The starting design is an 88-residue minibinder that lays its second β-strand alongside a loop of its target, a cupin type-2 domain-containing protein. All structures and outcomes here are computed, and none has been tested by experiment.

Target sequence: MKVEKSSNIKKLPVEVEGAKKAAIRWLLSKDDGAENFAMRMFELQPGGFTPLHTHPHEHEVFIIEGQGILMYEGKQHKFDAEYVIFVPGNEQHQFKNTGDSVLRFLCIIPASAS

Starting design: GNKNKKKFYFVVTVMLRGGRIMEINMVSEPLSEKEAKERAKEVEKRVKKKGPYEYYVVVYFAEEVKNGFVPSKELRKKVEELIKEMRR

Binder residues I24 and M26 pair their backbones with the target's T54 and L52, while binder E23 and N25 lie against its H53. R46, in the binder's first helix, forms a salt bridge with target E17. A binder loop and the second helix cover the target's E73, G74, N90 and Q92. Each mutant of the binder is compared with the reference, the best design so far.

The first mutant combines G51H and V70A. Binder G51 has no steady contact, while the backbone of V70 hydrogen-bonds to target Q92. The pair is computed to be very unfavorable, and no reliable bound arrangement emerges. Glycine allows unusual backbone angles, so replacing it may strain its loop, though V70A could also be responsible.

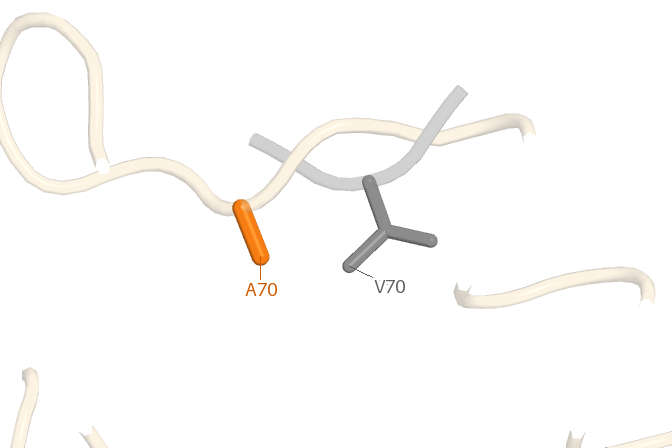
V70A, with no target residue near enough to draw; close-ups show old side chains in gray, new ones in orange and target residues in blue. In every panel, a dashed line is a polar contact in that particular model; the description keeps to bonds found in a majority of the models.

Next, R46Y replaces the arginine paired with target E17, and Y53V replaces a tyrosine that brushes target S114. This mutant is predicted to bind much worse. Y46 only grazes E17, and V53 has no steady partner. The lost charge pair may contribute, but so may removing a large ring from the binder's loop.

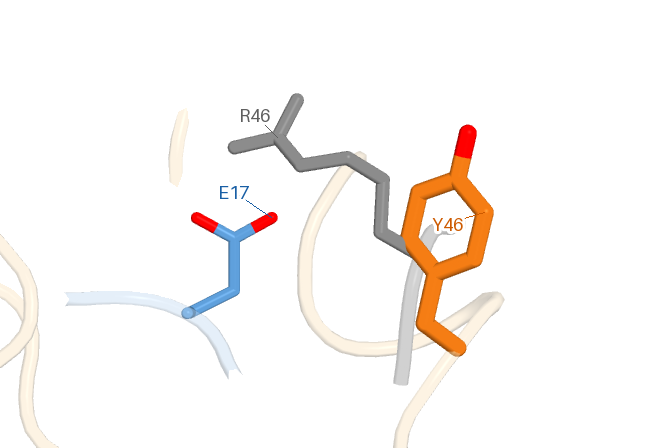
R46Y beside target E17.

M26Q alters the strand residue resting on target L52, and R76W the helix residue resting on target N90. Together they are predicted to impair binding. Q26 adds a hydrogen bond to target Q92, and W76 covers target T54, H55 and P56. However, binder V70, S72 and L75 lose contacts with Q92, which may outweigh those gains in this setting.

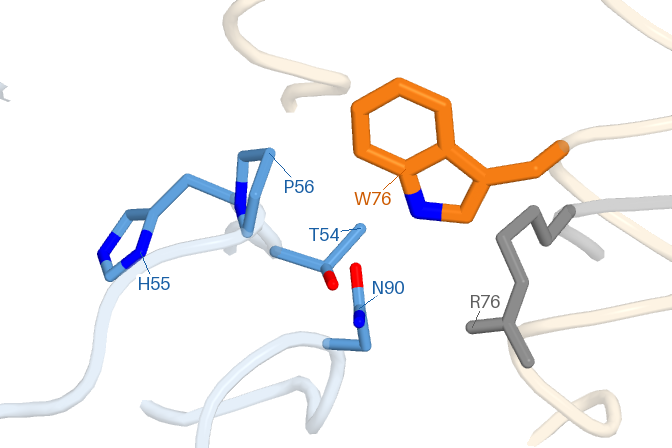
R76W with target T54, H55, P56 and N90.

I24K changes a residue backbone-paired with target T54, and L75P one that leans on target Q92. The computed effect is strongly unfavorable, leaving the binder without a dependable placement. Proline tends to break helices, and lysine puts a charge at a hydrophobic strand position, so either could do the damage.

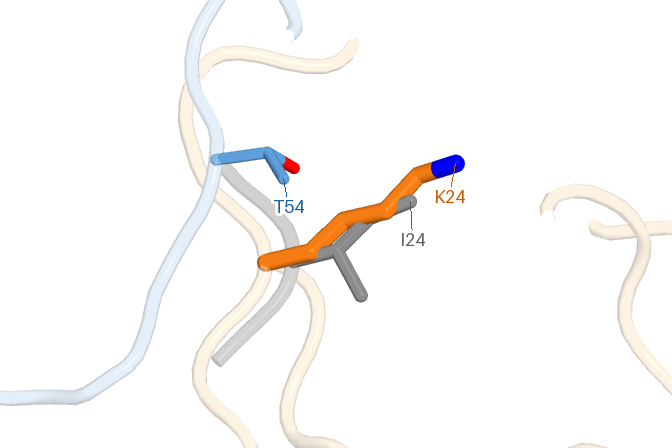
I24K near target T54.

Now M26A shortens the side chain against target L52, while F69M replaces a ring lying over target E73 and G74. Predicted binding is essentially unchanged. A26 keeps the backbone pairing, and the flexible M69 reaches target L52, M71, G74 and Q92. Binder K66 and N67 also engage G74, but other contacts with Q92 disappear, suggesting an even trade.

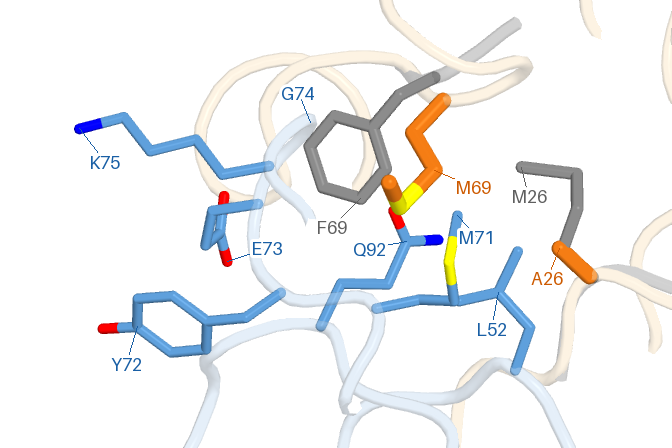
F69M and M26A among target L52, M71, E73, G74 and Q92.

V27I enlarges a residue touching target E17, and R76M removes the charge next to target N90. The complex is predicted to be greatly destabilized. I27 still meets E17, but M76 merely skims target T54 and N90. Binder V43 lets go of E17, and V70 and S72 lose hydrogen bonds to target Q92, so both patches may have loosened.

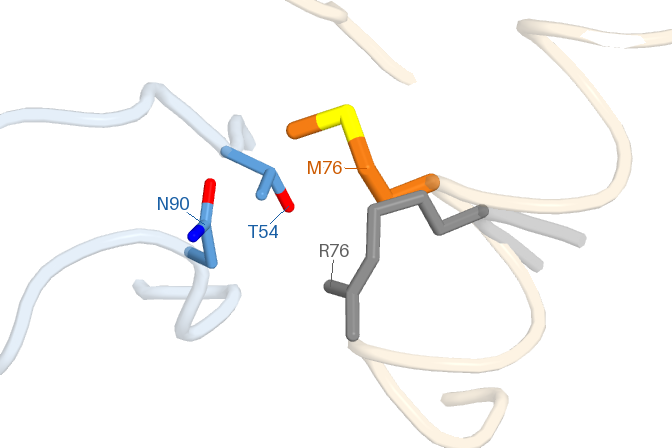
R76M near target T54 and N90.

The next mutant pairs M26Q, beside target L52, with F69M, over target E73 and G74. It is predicted to bind better and becomes the reference. M69 nestles against target L52, M71, G74 and Q92, and binder K66 and N67 engage G74, although V70, S72 and L75 give up contacts with Q92. Only position 26 distinguishes this from the alanine mutant, so glutamine's hydrogen bond to Q92 is the likely advantage.

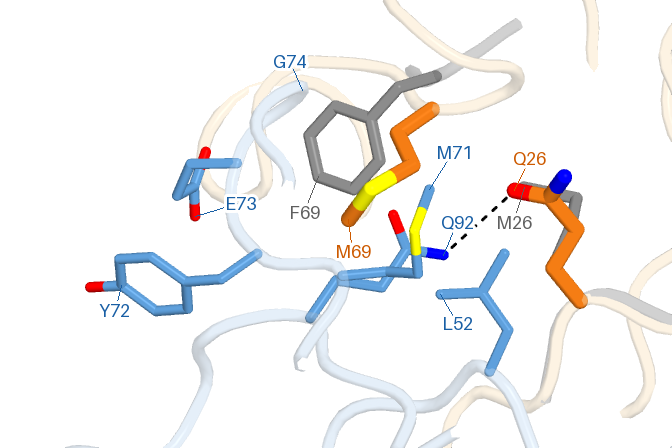
F69M and M26Q with target L52, M71, G74 and Q92.

T13V and Y55E change residues in the binder's first and third strands, neither in steady contact with the target. They are predicted to impair binding severely. V13 now touches target E17, while E55 finds no partner. The contacts do not explain the drop; exchanging an aromatic ring for a charge may disturb the binder's own fold.

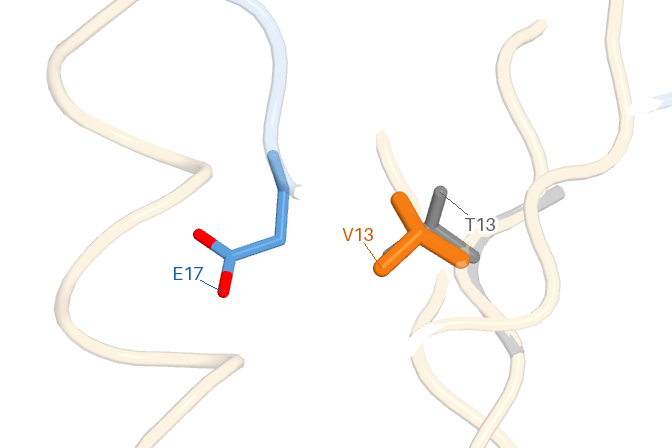
T13V beside target E17.

N25D and N67S alter asparagines that hydrogen-bond to the target backbone, at E17 and G74 respectively. Far weaker binding is predicted. S67 preserves its bond, but D25 bonds to target H53 instead, and binder S72 releases target E73. Aspartate cannot donate a hydrogen bond as asparagine does, and its charge may be unwelcome near E17.

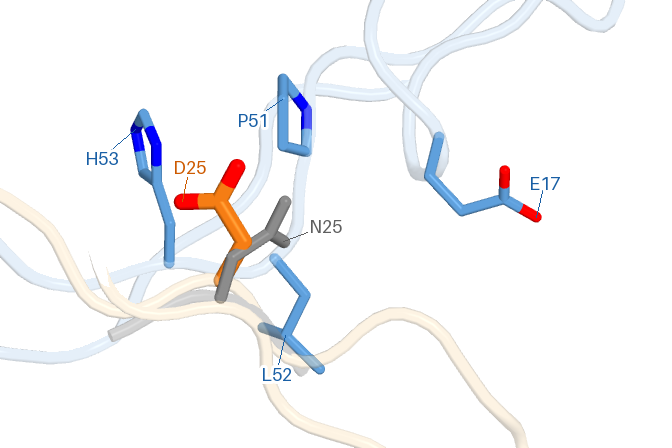
N25D with target E17, P51, L52 and H53.

I24F puts a ring on the residue paired with target T54, and S72P replaces a serine hydrogen-bonded to target E73. The combination is computed to be highly unfavorable. F24 keeps the pairing and leans on T54, but P72 just brushes target Q92. Proline has neither a hydroxyl nor a backbone NH to offer E73, a plausible cause.

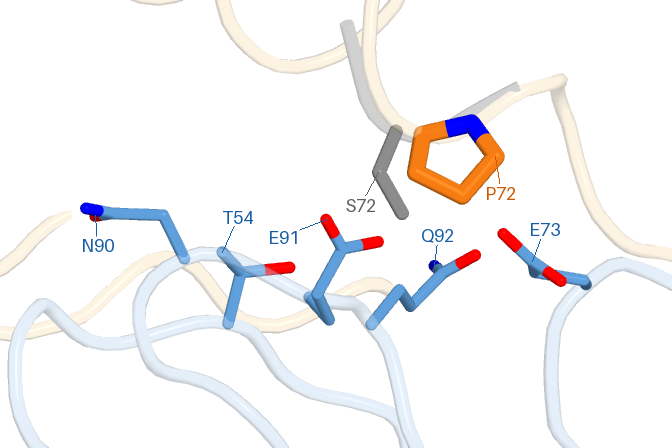
S72P with target T54, E73, N90, E91 and Q92.

R76W is now combined with L82I. In the reference, R76 hydrogen-bonds to target N90, and L82 has no steady target contact. These mutations are predicted to improve binding, and both are carried forward. W76 spreads over target T54, H55, P56 and N90, hydrogen-bonding to T54 and the N90 backbone, while binder I24, S72 and L75 gain packing. The broad indole probably suits this patch, though I82 may help from a distance. The earlier tryptophan mutant lacked M69 and I82, so context appears to matter.

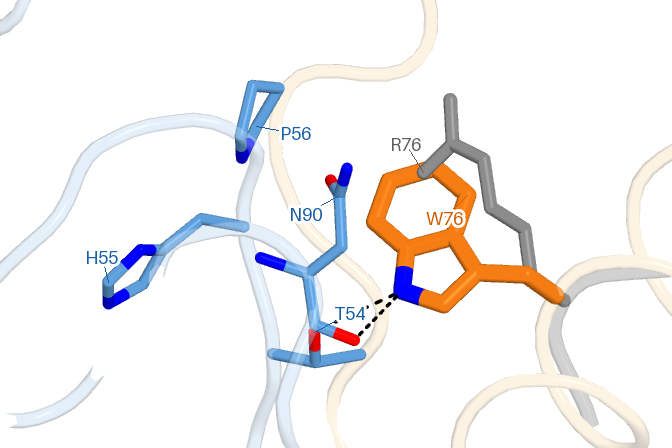
R76W alongside target T54, H55, P56 and N90.

E23A removes a glutamate that lies against and hydrogen-bonds to target H53, while P71N replaces a proline grazing target E73. The mutant is predicted to bind far worse. A23 no longer holds H53, N71 has no steady contact, and binder N25 and S72 lose their bonds to target E17 and E73. Lost polar contacts and a floppier loop are both possible causes.

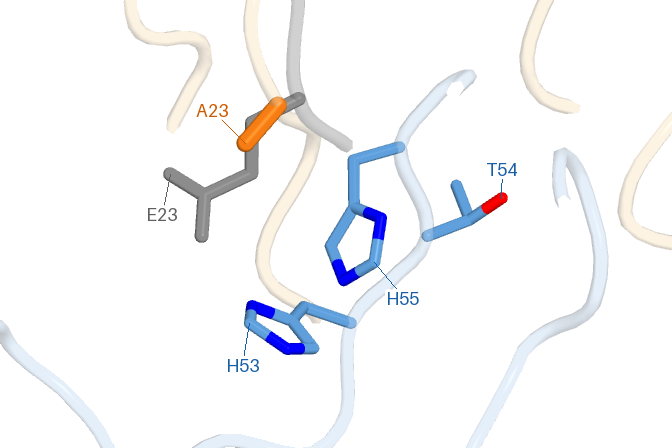
E23A near target H53, T54 and H55.

K66R changes a lysine resting on target G74. S72A removes the hydroxyl from a residue now hydrogen-bonded to target E73 and the Q92 backbone. Strong destabilization of the complex is predicted. A72 touches target E91 and Q92 without those bonds, binder W76 loses its hydrogen bonds, and R66 approaches the target's positive K75. A broken polar network and charge repulsion could each contribute.

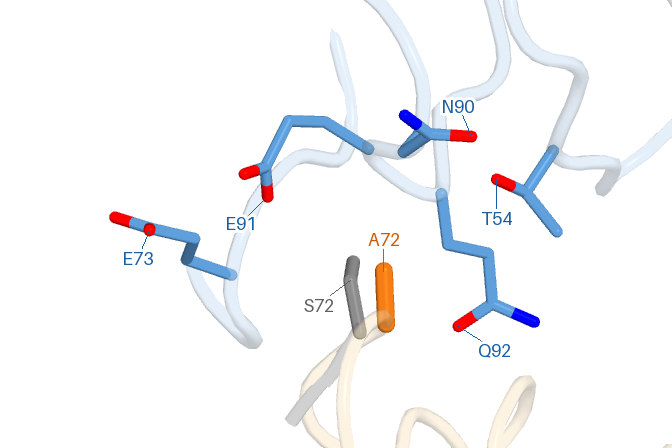
S72A among target T54, E73, N90, E91 and Q92.

I24T makes the side chain against target T54 polar, and R46H replaces the partner of target E17. This is computed to be very unfavorable. T24 gains a hydrogen bond to T54, but H46 makes no steady contact, and binder S72, L75 and W76 each shed an interaction. Isoleucine's bulk may help seat the second helix, although the mutations cannot be separated.

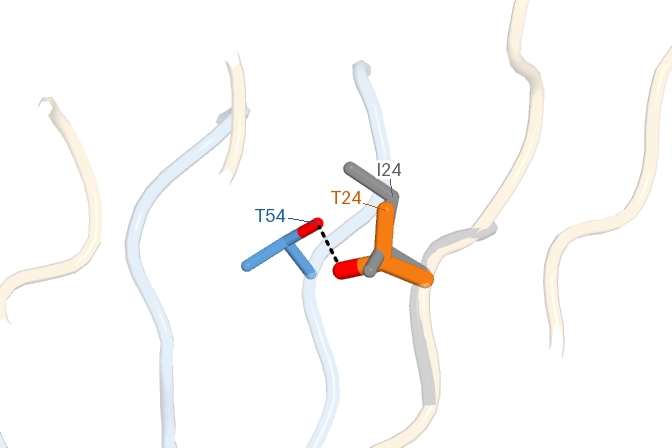
I24T beside target T54.

Q26L replaces the glutamine bonded to target Q92, and W76H shrinks the ring spanning target T54, H55, P56 and N90. Binding is predicted to be greatly impaired. L26 touches L52 and Q92 without the side-chain hydrogen bond, and H76 reaches only N90. Leucine lacks the polar tip, and histidine is probably too small to cover the patch.

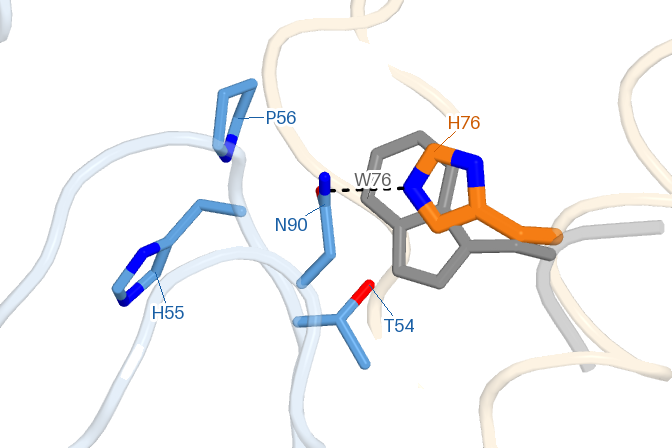
W76H with target T54, H55, P56 and N90.

K6E reverses a charge with no steady target contact, and M22E changes a residue lightly touching target T54, H55 and P56. The pair is predicted to destabilize the complex substantially. Their own contacts hardly change, yet binder S72, L75 and W76 lose interactions. Added negative charge may suit this rather acidic surface poorly.

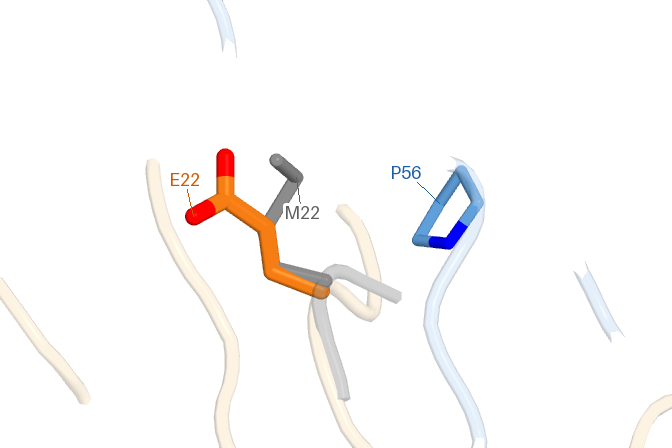
M22E near target P56.

N67V replaces an asparagine that touches target M71 and bonds to the G74 backbone, while V70I enlarges a residue skimming target Q92. The mutant is predicted to bind worse. V67 rests on the target's M71, G74 and Q76 without the hydrogen bond, and I70 gains nothing. Binder M69 and S72 lose contacts, hinting that the loop shifts.

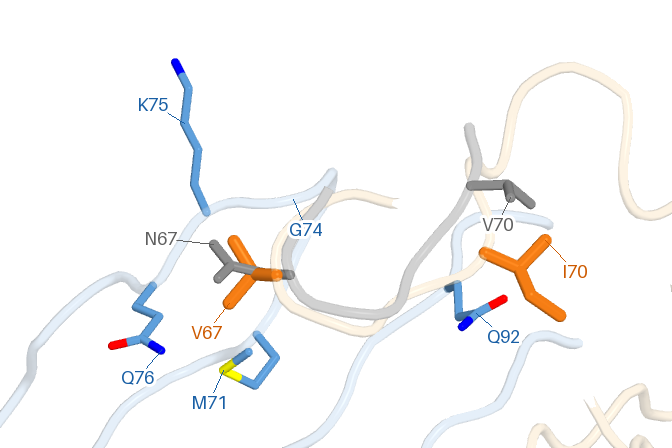
N67V and V70I with target M71, G74, K75, Q76 and Q92.

R46I removes the salt bridge to target E17, and N67I the hydrogen bond to target G74. The computed effect is about neutral, and the reference stays. I46 only brushes E17, while I67 lies against target G74 and K75. Neither polar contact seems indispensable, though new packing could be offsetting a loss. This also cautions against blaming the earlier position 46 results on the salt bridge alone.

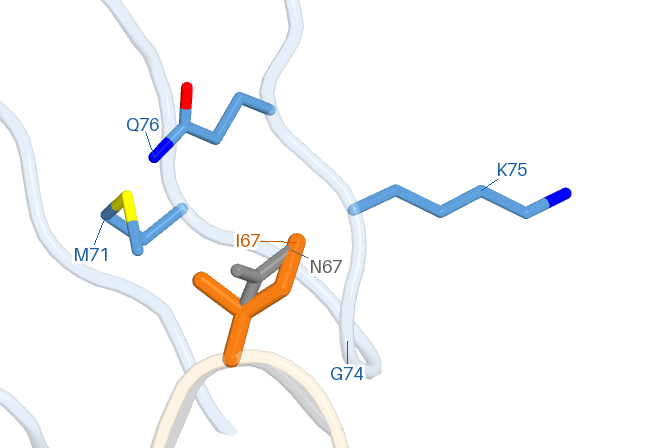
N67I with target M71, G74, K75 and Q76.

The best design overall carries M26Q, F69M, R76W and L82I. It is predicted to bind far better than the starting design, with a confidently modelled interface.

Final design: GNKNKKKFYFVVTVMLRGGRIMEINQVSEPLSEKEAKERAKEVEKRVKKKGPYEYYVVVYFAEEVKNGMVPSKELWKKVEEIIKEMRR

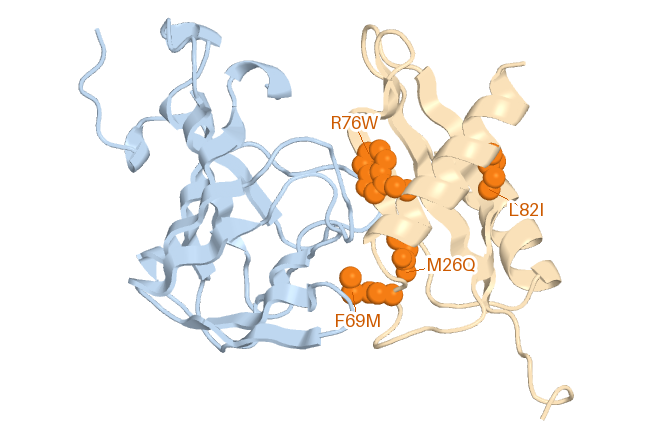
The final complex, with the target pale blue, the binder pale orange and side chains that differ from the start as orange spheres.

For this target, the predictions favor a binder strand that pairs with L52 and T54. On that strand they favor glutamate at 23 for target H53, isoleucine at 24, asparagine at 25 for the target's E17 backbone, and glutamine at 26 for target Q92. Beyond it, they favor a flexible methionine at 69 against target L52, M71 and G74, serine at 72 to hydrogen-bond with target E73, and, in this setting, tryptophan at 76 across target T54, H55, P56 and N90. Binder positions 46 and 67 appear more tolerant, accepting isoleucine together.

The predictions disfavor proline in the second helix, added acids at 22, 25 or 55, and small or polar substitutes at 24. Because the mutations came in pairs, most of these preferences remain inferences about any single position.